Biochemist: The target is a Sel1 repeat family protein from Prevotellaceae: MKNLWRTFFGFSDNGADETFAQALERAKHLLEINNYEDACRVLKYAEKYGNAEGMYQYGWCCWRGTGVVEDAVKAVRLWQKAASMGYQPAIRRCESIKDFIASIQ

The starting binder is a nanobody: EVQLVESGGGVVQPGGSLRLSCVASRIISSLRIVAWYRQTPGNQRDWLATILTDGRTYYADSVKGRFTVSRDNAKNTVYLQMNSLRPEDTALYYCRDLDYDYWGQGTLVTVSS

Predicted structure:
Amino acid sequence: MKNLWRTFFGFSDNGADETFAQALERAKHLLEINNYEDACRVLKYAEKYGNAEGMYQYGWCCWRGTGVVEDAVKAVRLWQKAASMGYQPAIRRCESIKDFIASIQ
Amino acid sequence: EVQLVESGGGVVQPGGSLRLSCVASRIISSLRIVAWYRQTPGNQRDWLATILTDGRTYYADSVKGRFTVSRDNAKNTVYLQMNSLRPEDTALYYCRDLDYDYWGQGTLVTVSS
């Protein structure tokens, strides 16, 4: 797992490989400063590591086309998965746009 | 506070047409993913159509083939073209920004003889 991050990102935070949870906190900071490309290099792995908050954040990147090509259908898939894991912001987002979600199925 | 403003509602006979407009009421970067809804008294707002930033569109079955959503990015405006209007299309029509969940105040469409 950790070697995957080193291989794809080319960085480490203290001489030991970074966990996804640690990388996610850095990715959220990168989003705050509008460094979407670097944030998405982390966020795109949220699903692989089963991180619902990361999937939620990556879903917004896909929805807005920030750091990745805009893909509203992929954003919905990510939010639905985060919601299935009990992540409340994703549950609320899916309920808020439930008719759009139904229309693309 | 940012608001969306619908316009273009009015009274029309069955079989007629109307074009509704949706604009932001103050300066924002741009409208992105926008949906149209309508509401009759005593009922929930019904989804009608959504337009994506790239122009892809999705429609409720009840309006497919009669309603067309479109956008003019130069004017930061989304439109709902309503053709072959029926009395059951009488409602208050709303646009909604799906990025930030903003709603307009609504524009009334009345279809009657």

Where do they meet?

Structural biologist: The target's site is mostly helical, comprising Trp60, Trp63, Arg64, Ala72, Val73, Arg93, Ser96, Ile97, Asp99, Phe100, Ser103 and Ile104, with Glu70 in a loop. The nanobody uses its three binding loops, CDR1 to CDR3, and its framework Trp47. Numbering is sequential along each chain and follows no antibody scheme. Every structure and binding outcome here is computed, with no measurement behind it.

Biochemist: The first variant takes aspartate 54 to asparagine and threonine 57 to alanine, both in the binder's CDR2. What happens?

Structural biologist: It ranks better and becomes the parent sequence, the one that later edits are made on and compared with. Neither position holds a stable contact before or after. Nearby, binder Thr53 now rests against target Glu70, and binder Tyr58 against target Ser103. The benefit may be indirect, and neither edit can be credited alone.

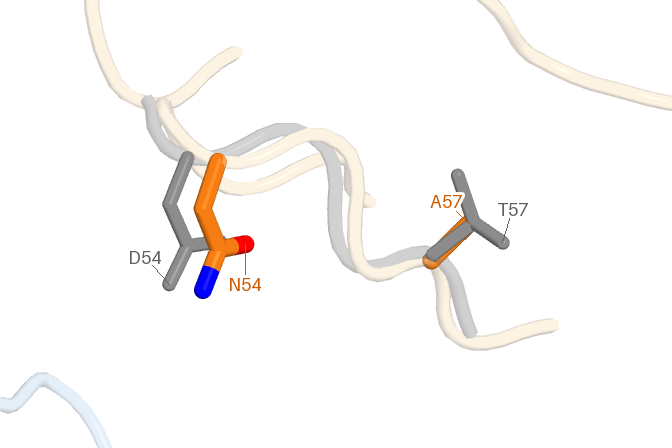
Aspartate 54 to asparagine and threonine 57 to alanine, with old side chains gray and new ones orange; target residues, blue in close-ups, are too distant to appear here. Here and below, any dashes link polar atoms that lie close in one sampled model; the description keeps to bonds found in a majority of the models.

Biochemist: What about leucine 98 to isoleucine, in CDR3?

Structural biologist: That is predicted to bind far worse. Binder Leu98 lies against target Trp63, and its backbone hydrogen-bonds to target Arg93. With isoleucine, the nanobody has no reliable placement. Branching next to the backbone may fit poorly here, though that is only an inference.

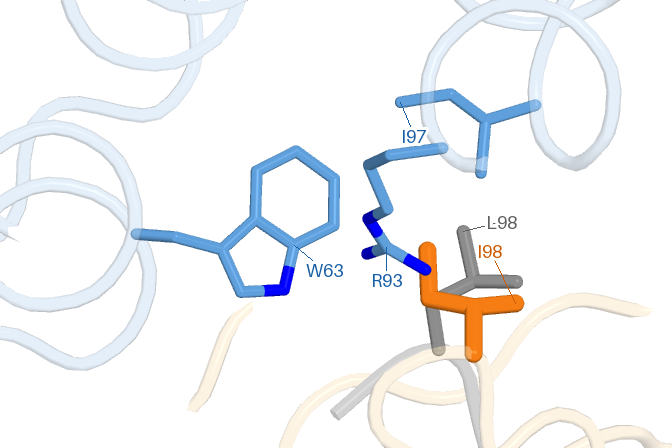
Leucine 98 to isoleucine, with target Trp63, Arg93 and Ile97.

Biochemist: And isoleucine 33 to leucine in CDR1, with aspartate 99 to glutamate in CDR3?

Structural biologist: The pair is predicted to be strongly deleterious. Either residue at binder position 33 touches target Trp63. Binder Asp99 hydrogen-bonds to that tryptophan and to the backbone of target Arg64, whereas the longer glutamate trades those bonds for a salt bridge with Arg64 and contact with target Trp60. That may be a poor exchange, but the edits' effects cannot be separated.

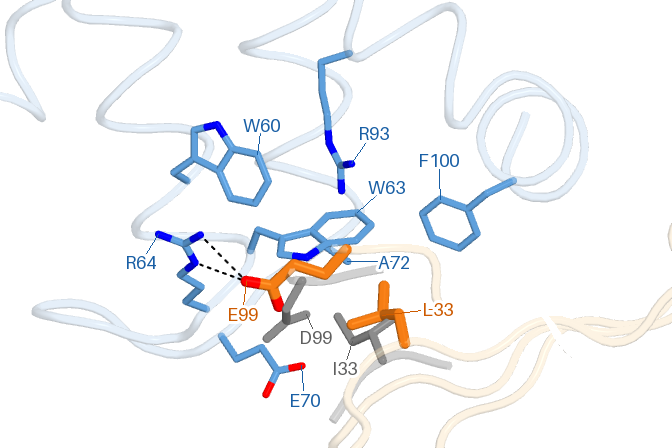
Isoleucine 33 to leucine and aspartate 99 to glutamate, with target residues including Trp60, Trp63 and Arg64.

Biochemist: How does threonine 53 to isoleucine fare, in CDR2?

Structural biologist: It ranks worse. Binder Thr53 sits against target Glu70 and hydrogen-bonds to it, while isoleucine, lacking a hydroxyl, only grazes it. Binder Arg32 also loses its bond to the backbone of target Trp63, although binder Asp99 gains a salt bridge with target Arg64. A small polar residue may be the more comfortable neighbour for the glutamate.

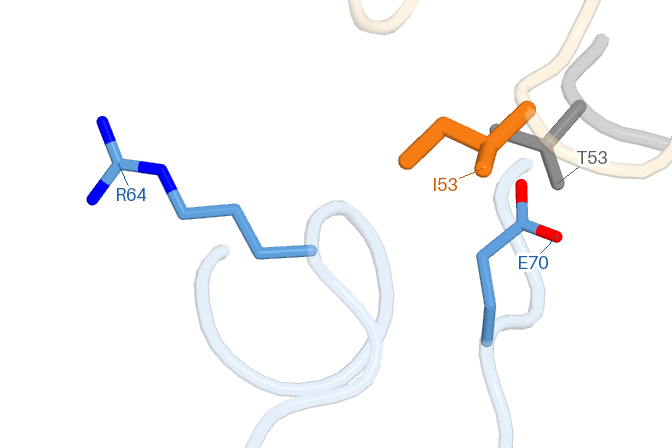
Threonine 53 to isoleucine, with target Arg64 and Glu70.

Biochemist: Take arginine 32 to glycine in CDR1, plus tyrosine 100 to threonine in CDR3.

Structural biologist: This variant is a poorer predicted binder. Binder Arg32 forms a salt bridge with target Glu70 and bonds to the backbone of target Trp63, and both it and binder Tyr100 lean on target Arg64. Neither smaller replacement keeps a lasting contact. CDR3 gains interactions with target Arg64, Ser96 and Phe100, apparently too little to compensate.

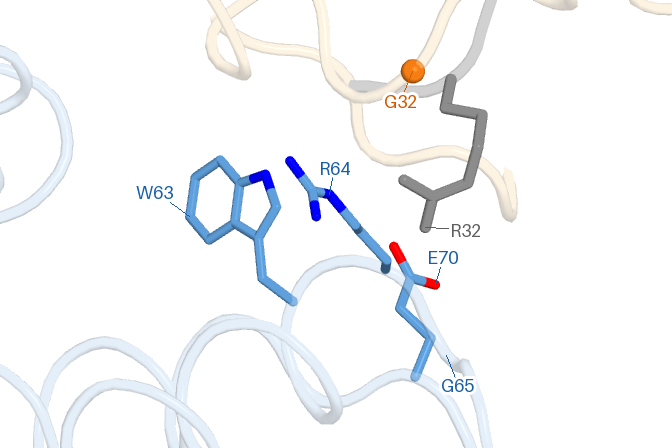
Arginine 32 to glycine, with target Trp63, Arg64, Gly65 and Glu70.

Biochemist: What of arginine 32 to tyrosine together with leucine 98 to glutamine?

Structural biologist: They are predicted to destabilize the complex greatly. The tyrosine still meets target Arg64, but gives up the salt bridge and the backbone hydrogen bond. The glutamine keeps its backbone bond to target Arg93 while losing the nonpolar contact with target Trp63. Either loss could matter, and binder Asp99's new interactions with target Trp60 and Arg64 do not rescue the variant.

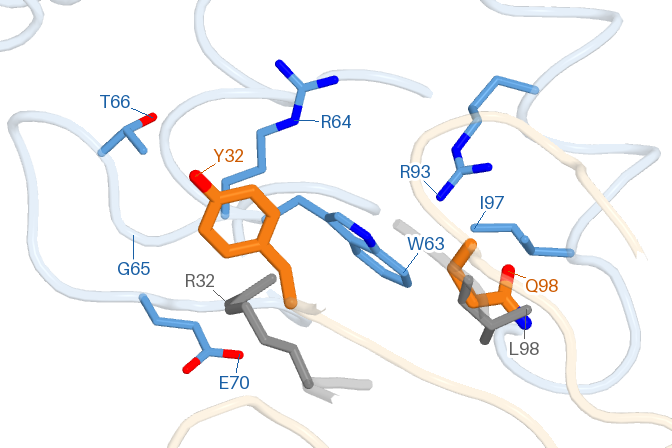
Arginine 32 to tyrosine and leucine 98 to glutamine, with target residues including Trp63, Arg64, Glu70 and Arg93.

Biochemist: And arginine 96 to glutamate, in CDR3?

Structural biologist: It ranks far worse. Binder Arg96 hydrogen-bonds to both the side chain and the backbone of target Ser96. Glutamate makes no persistent contact, plausibly because it is shorter and cannot donate hydrogen bonds when charged. Binder Leu98 picks up target Ile97, without making up the difference.

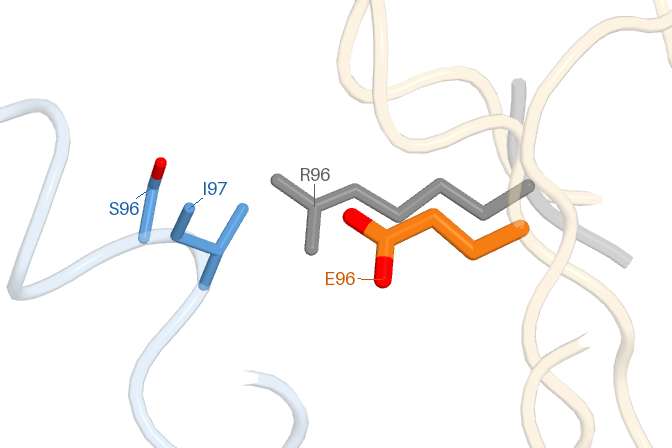
Arginine 96 to glutamate, with target Ser96 and Ile97.

Biochemist: What does isoleucine 33 to histidine do?

Structural biologist: It is predicted to stabilize the complex, and it joins the parent sequence. Isoleucine simply touches target Trp63. Histidine keeps that contact, hydrogen-bonds to the tryptophan's backbone and reaches target Glu70. A flat ring with polar nitrogens seems suited to this border between aromatic and charged surface. Elsewhere, binder Asp99 gains a salt bridge with target Arg64, while binder Thr53 no longer lies against Glu70.

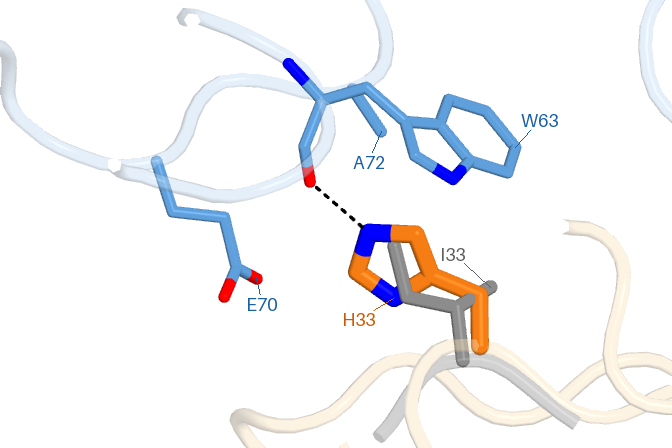
Isoleucine 33 to histidine, with target Trp63, Glu70 and Ala72.

Biochemist: How about leucine 52 to lysine, in CDR2?

Structural biologist: That makes a far poorer predicted binder. Binder Leu52 nestles against target Ala72 and Phe100, both nonpolar. The lysine variant yields no trustworthy arrangement of the complex, so its contacts are unknown, but putting a charge on that greasy patch would probably be costly.

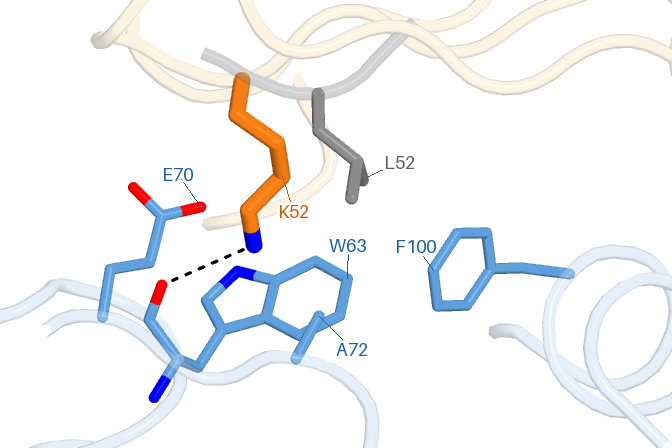
Leucine 52 to lysine, with target Trp63, Glu70, Ala72 and Phe100.

Biochemist: Consider tyrosine 58 to histidine in CDR2, with aspartate 101 to asparagine in CDR3.

Structural biologist: The combination is predicted to bind worse. Binder Tyr58 spans target Phe100 and Ile104, while the smaller histidine reaches only Ile104. At binder position 101, a glancing contact with target Ser96 becomes a hydrogen bond. The lost aromatic contact looks the likelier cause, though neither edit is isolated.

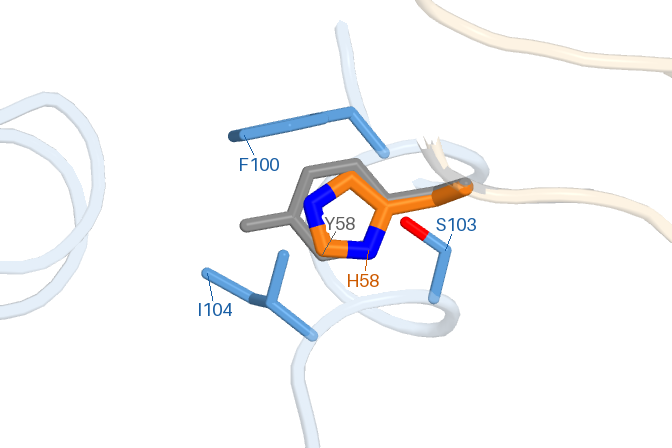
Tyrosine 58 to histidine, with target Phe100, Ser103 and Ile104.

Biochemist: And the binder's aspartate 99 to tryptophan?

Structural biologist: It is predicted to be strongly deleterious. In this parent sequence, the aspartate touches target Trp60, hydrogen-bonds to target Trp63 and pairs with the charge of target Arg64. Tryptophan lies against Trp60 and Arg64 but makes neither polar interaction, and binder Arg32 loses its contact with Arg64. The glutamate variant also lacks the bond to Trp63, which suggests that aspartate's length matters along with its charge.

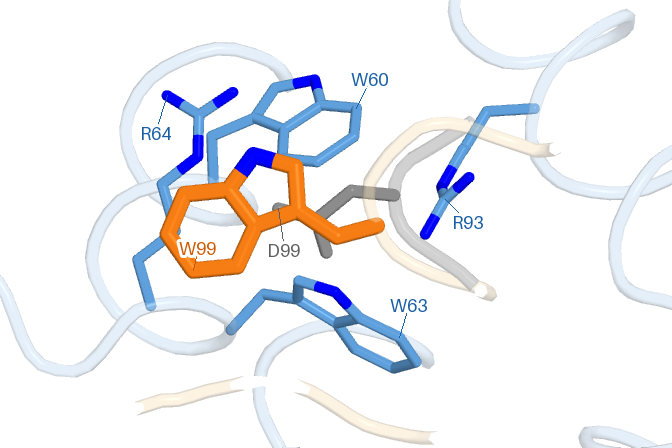
Aspartate 99 to tryptophan, with target Trp60, Trp63, Arg64 and Arg93.

Biochemist: What happens with leucine 52 to methionine?

Structural biologist: The variant ranks far worse. Methionine keeps leucine's contact with target Phe100 but loses target Ala72. Being nonpolar is apparently insufficient, and a flexible, unbranched chain may fill this space less well.

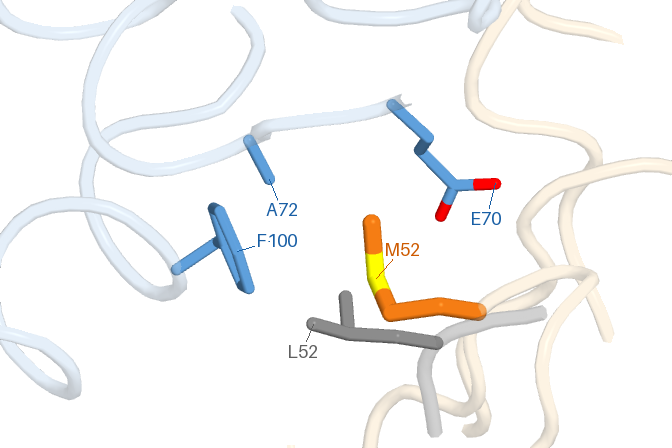
Leucine 52 to methionine, with target Glu70, Ala72 and Phe100.

Biochemist: And leucine 52 to isoleucine?

Structural biologist: It too is predicted to bind far worse. Again the contact with target Phe100 survives and the one with target Ala72 goes. Isoleucine has the same atoms as leucine with the branch moved, so shape seems to be what lets leucine bridge the two.

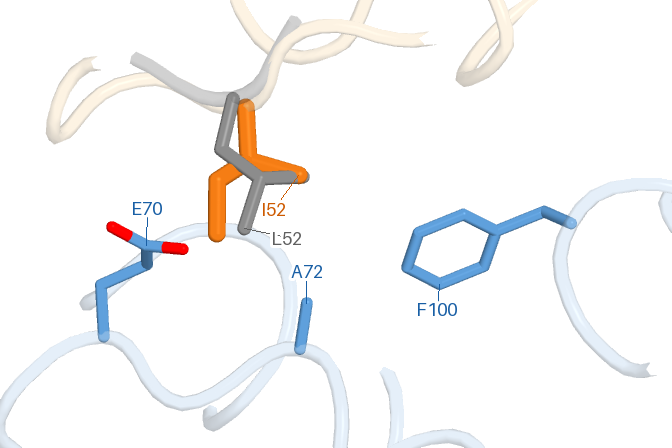
Leucine 52 to isoleucine, with target Glu70, Ala72 and Phe100.

Biochemist: How does histidine 33 to valine compare?

Structural biologist: It is predicted to destabilize the complex. Valine still touches target Trp63, but loses the bond to its backbone and the contact with target Glu70. Binder Thr53 settles back against Glu70, and binder Asp99 loses its salt bridge. This essentially undoes the changes that come with histidine, supporting a role for the polar ring.

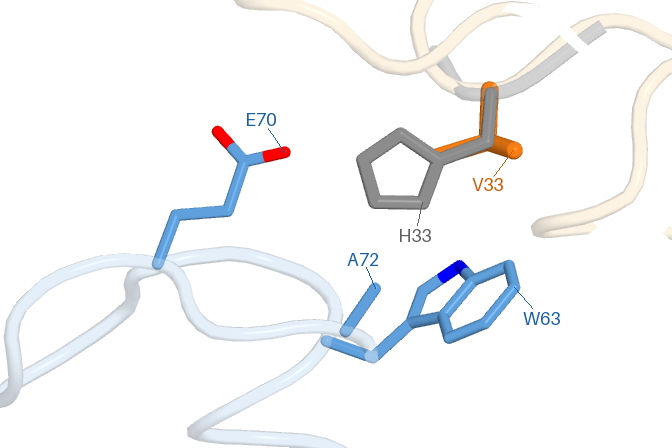
Histidine 33 to valine, with target Trp63, Glu70 and Ala72.

Biochemist: What about serine 29 to leucine, in CDR1?

Structural biologist: That is predicted to be beneficial, and it is carried into the parent sequence. Neither residue engages the target consistently. Binder Arg32 even stops leaning on target Arg64, and binder Thr53 loses its hydrogen bond to target Glu70. The contacts do not explain this gain.

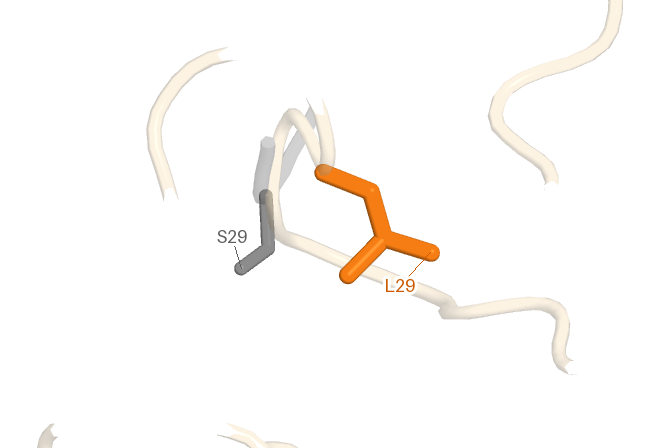
Serine 29 to leucine, with the old binder overlaid on the new pose and no target residue near enough to draw.

Biochemist: Now take leucine 52 to asparagine with tyrosine 58 to threonine.

Structural biologist: The result is a far poorer predicted binder. The original pair covers target Ala72, Phe100 and Ile104, and with the replacements the nanobody cannot be placed with confidence. Small polar side chains presumably suit this hydrophobic surface badly, though each edit's share is unknown.

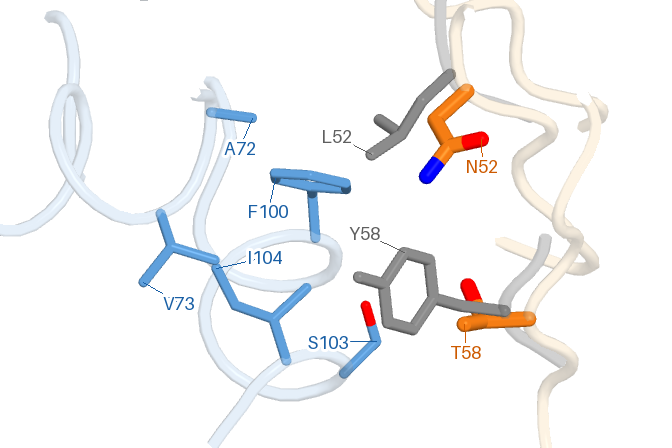
Leucine 52 to asparagine and tyrosine 58 to threonine, with target Ala72, Val73, Phe100, Ser103 and Ile104.

Biochemist: And threonine 53 to valine with leucine 98 to arginine?

Structural biologist: That ranks far worse. In the parent sequence, binder Thr53 only brushes target Glu70, while binder Leu98 fits against target Trp63 and Ile97 and keeps its backbone bond to target Arg93. No dependable pose emerges for the variant. I suspect the long, charged arginine in a nonpolar spot, but valine may contribute.

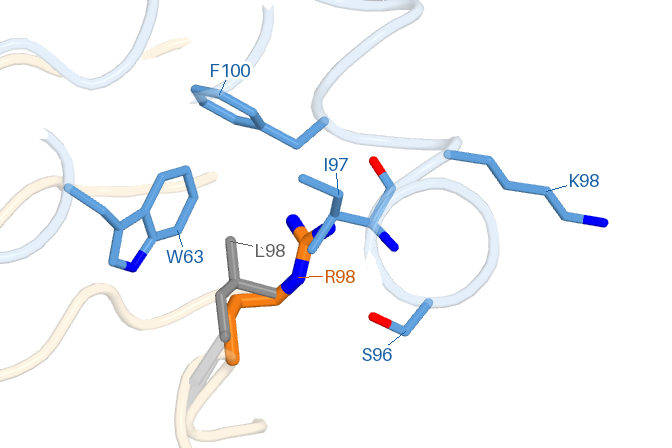
Leucine 98 to arginine, with target Trp63, Ser96, Ile97, Lys98 and Phe100.

Biochemist: What does histidine 33 to alanine give?

Structural biologist: It is predicted to destabilize the complex greatly. Alanine retains contact with target Trp63, but neither bonds to its backbone nor reaches target Glu70. Binder Leu98 also loses target Ile97. Binder Thr53 and Asn54 form new hydrogen bonds to Glu70, yet these seem a poor substitute for the ring's bulk and polarity.

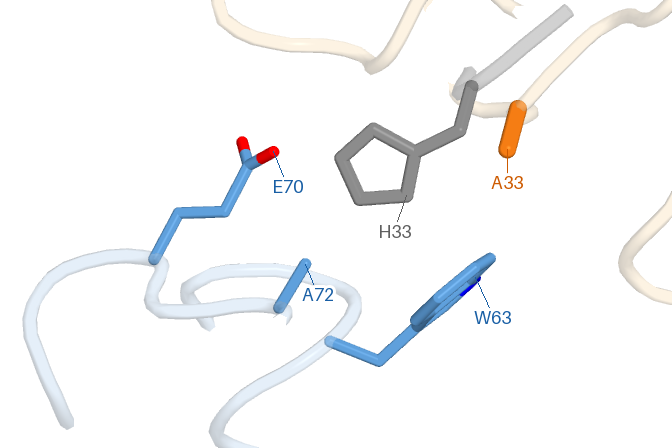
Histidine 33 to alanine, with target Trp63, Glu70 and Ala72.

Biochemist: How about threonine 53 to histidine?

Structural biologist: It is predicted to bind worse. Histidine rests against target Glu70, which threonine hardly reaches, so the contacts alone do not account for the result. Since isoleucine also ranks worse here, extra bulk may be unwelcome.

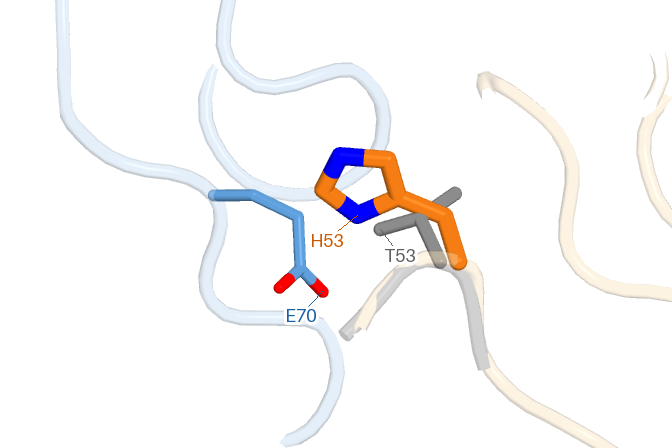
Threonine 53 to histidine, with target Glu70.

Biochemist: Which design comes out best overall?

Structural biologist: The one combining serine 29 to leucine, isoleucine 33 to histidine, aspartate 54 to asparagine and threonine 57 to alanine. It ranks far better than the start, and its interface is predicted with confidence. Its sequence is: EVQLVESGGGVVQPGGSLRLSCVASRIILSLRHVAWYRQTPGNQRDWLATILTNGRAYYADSVKGRFTVSRDNAKNTVYLQMNSLRPEDTALYYCRDLDYDYWGQGTLVTVSS

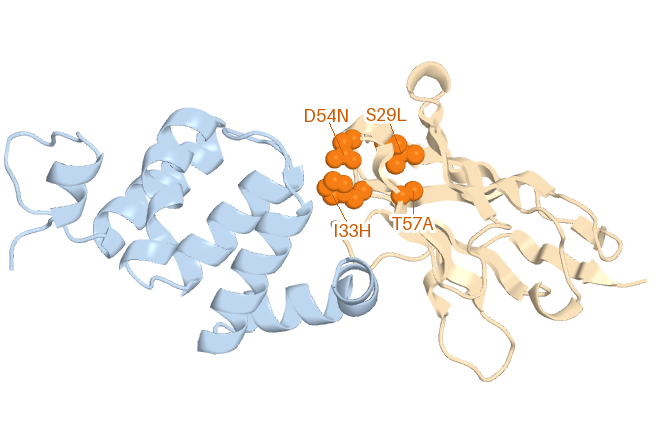
The whole final complex, with the target pale blue, the binder pale orange and side chains that differ from the start as orange spheres.

Biochemist: So what does this target want from a binder?

Structural biologist: The predictions favor closely fitted nonpolar side chains alongside specific polar partners. Binder Leu52 bridges target Ala72 and Phe100, binder Tyr58 covers target Phe100 and Ile104, and binder Leu98 meets target Trp63 and Ile97. Binder Trp47 lies on target Asp99 and Ser103, and binder Thr50 on target Phe100, though no variant tests either.

For the polar contacts, they favor binder His33 at the backbone of target Trp63, binder Arg96 as a donor to target Ser96, and the short acid of binder Asp99 between target Trp63 and Arg64. Binder Asp101 also bonds to Ser96, and binder position 53 does best with its small threonine. The case for binder Arg32 is less clear, since it is only replaced alongside other edits and is not among the final contacts. Binder Leu29 and the pairing of Asn54 with Ala57 are favored without any stable contact of their own.

The predictions argue against charge or polarity at the binder's hydrophobic contacts, an acid at its position 96, a bulky aromatic at its position 99 and a small aliphatic residue at its position 33. At binder positions 52 and 98 they favor leucine itself, and even isoleucine is predicted to bind far worse.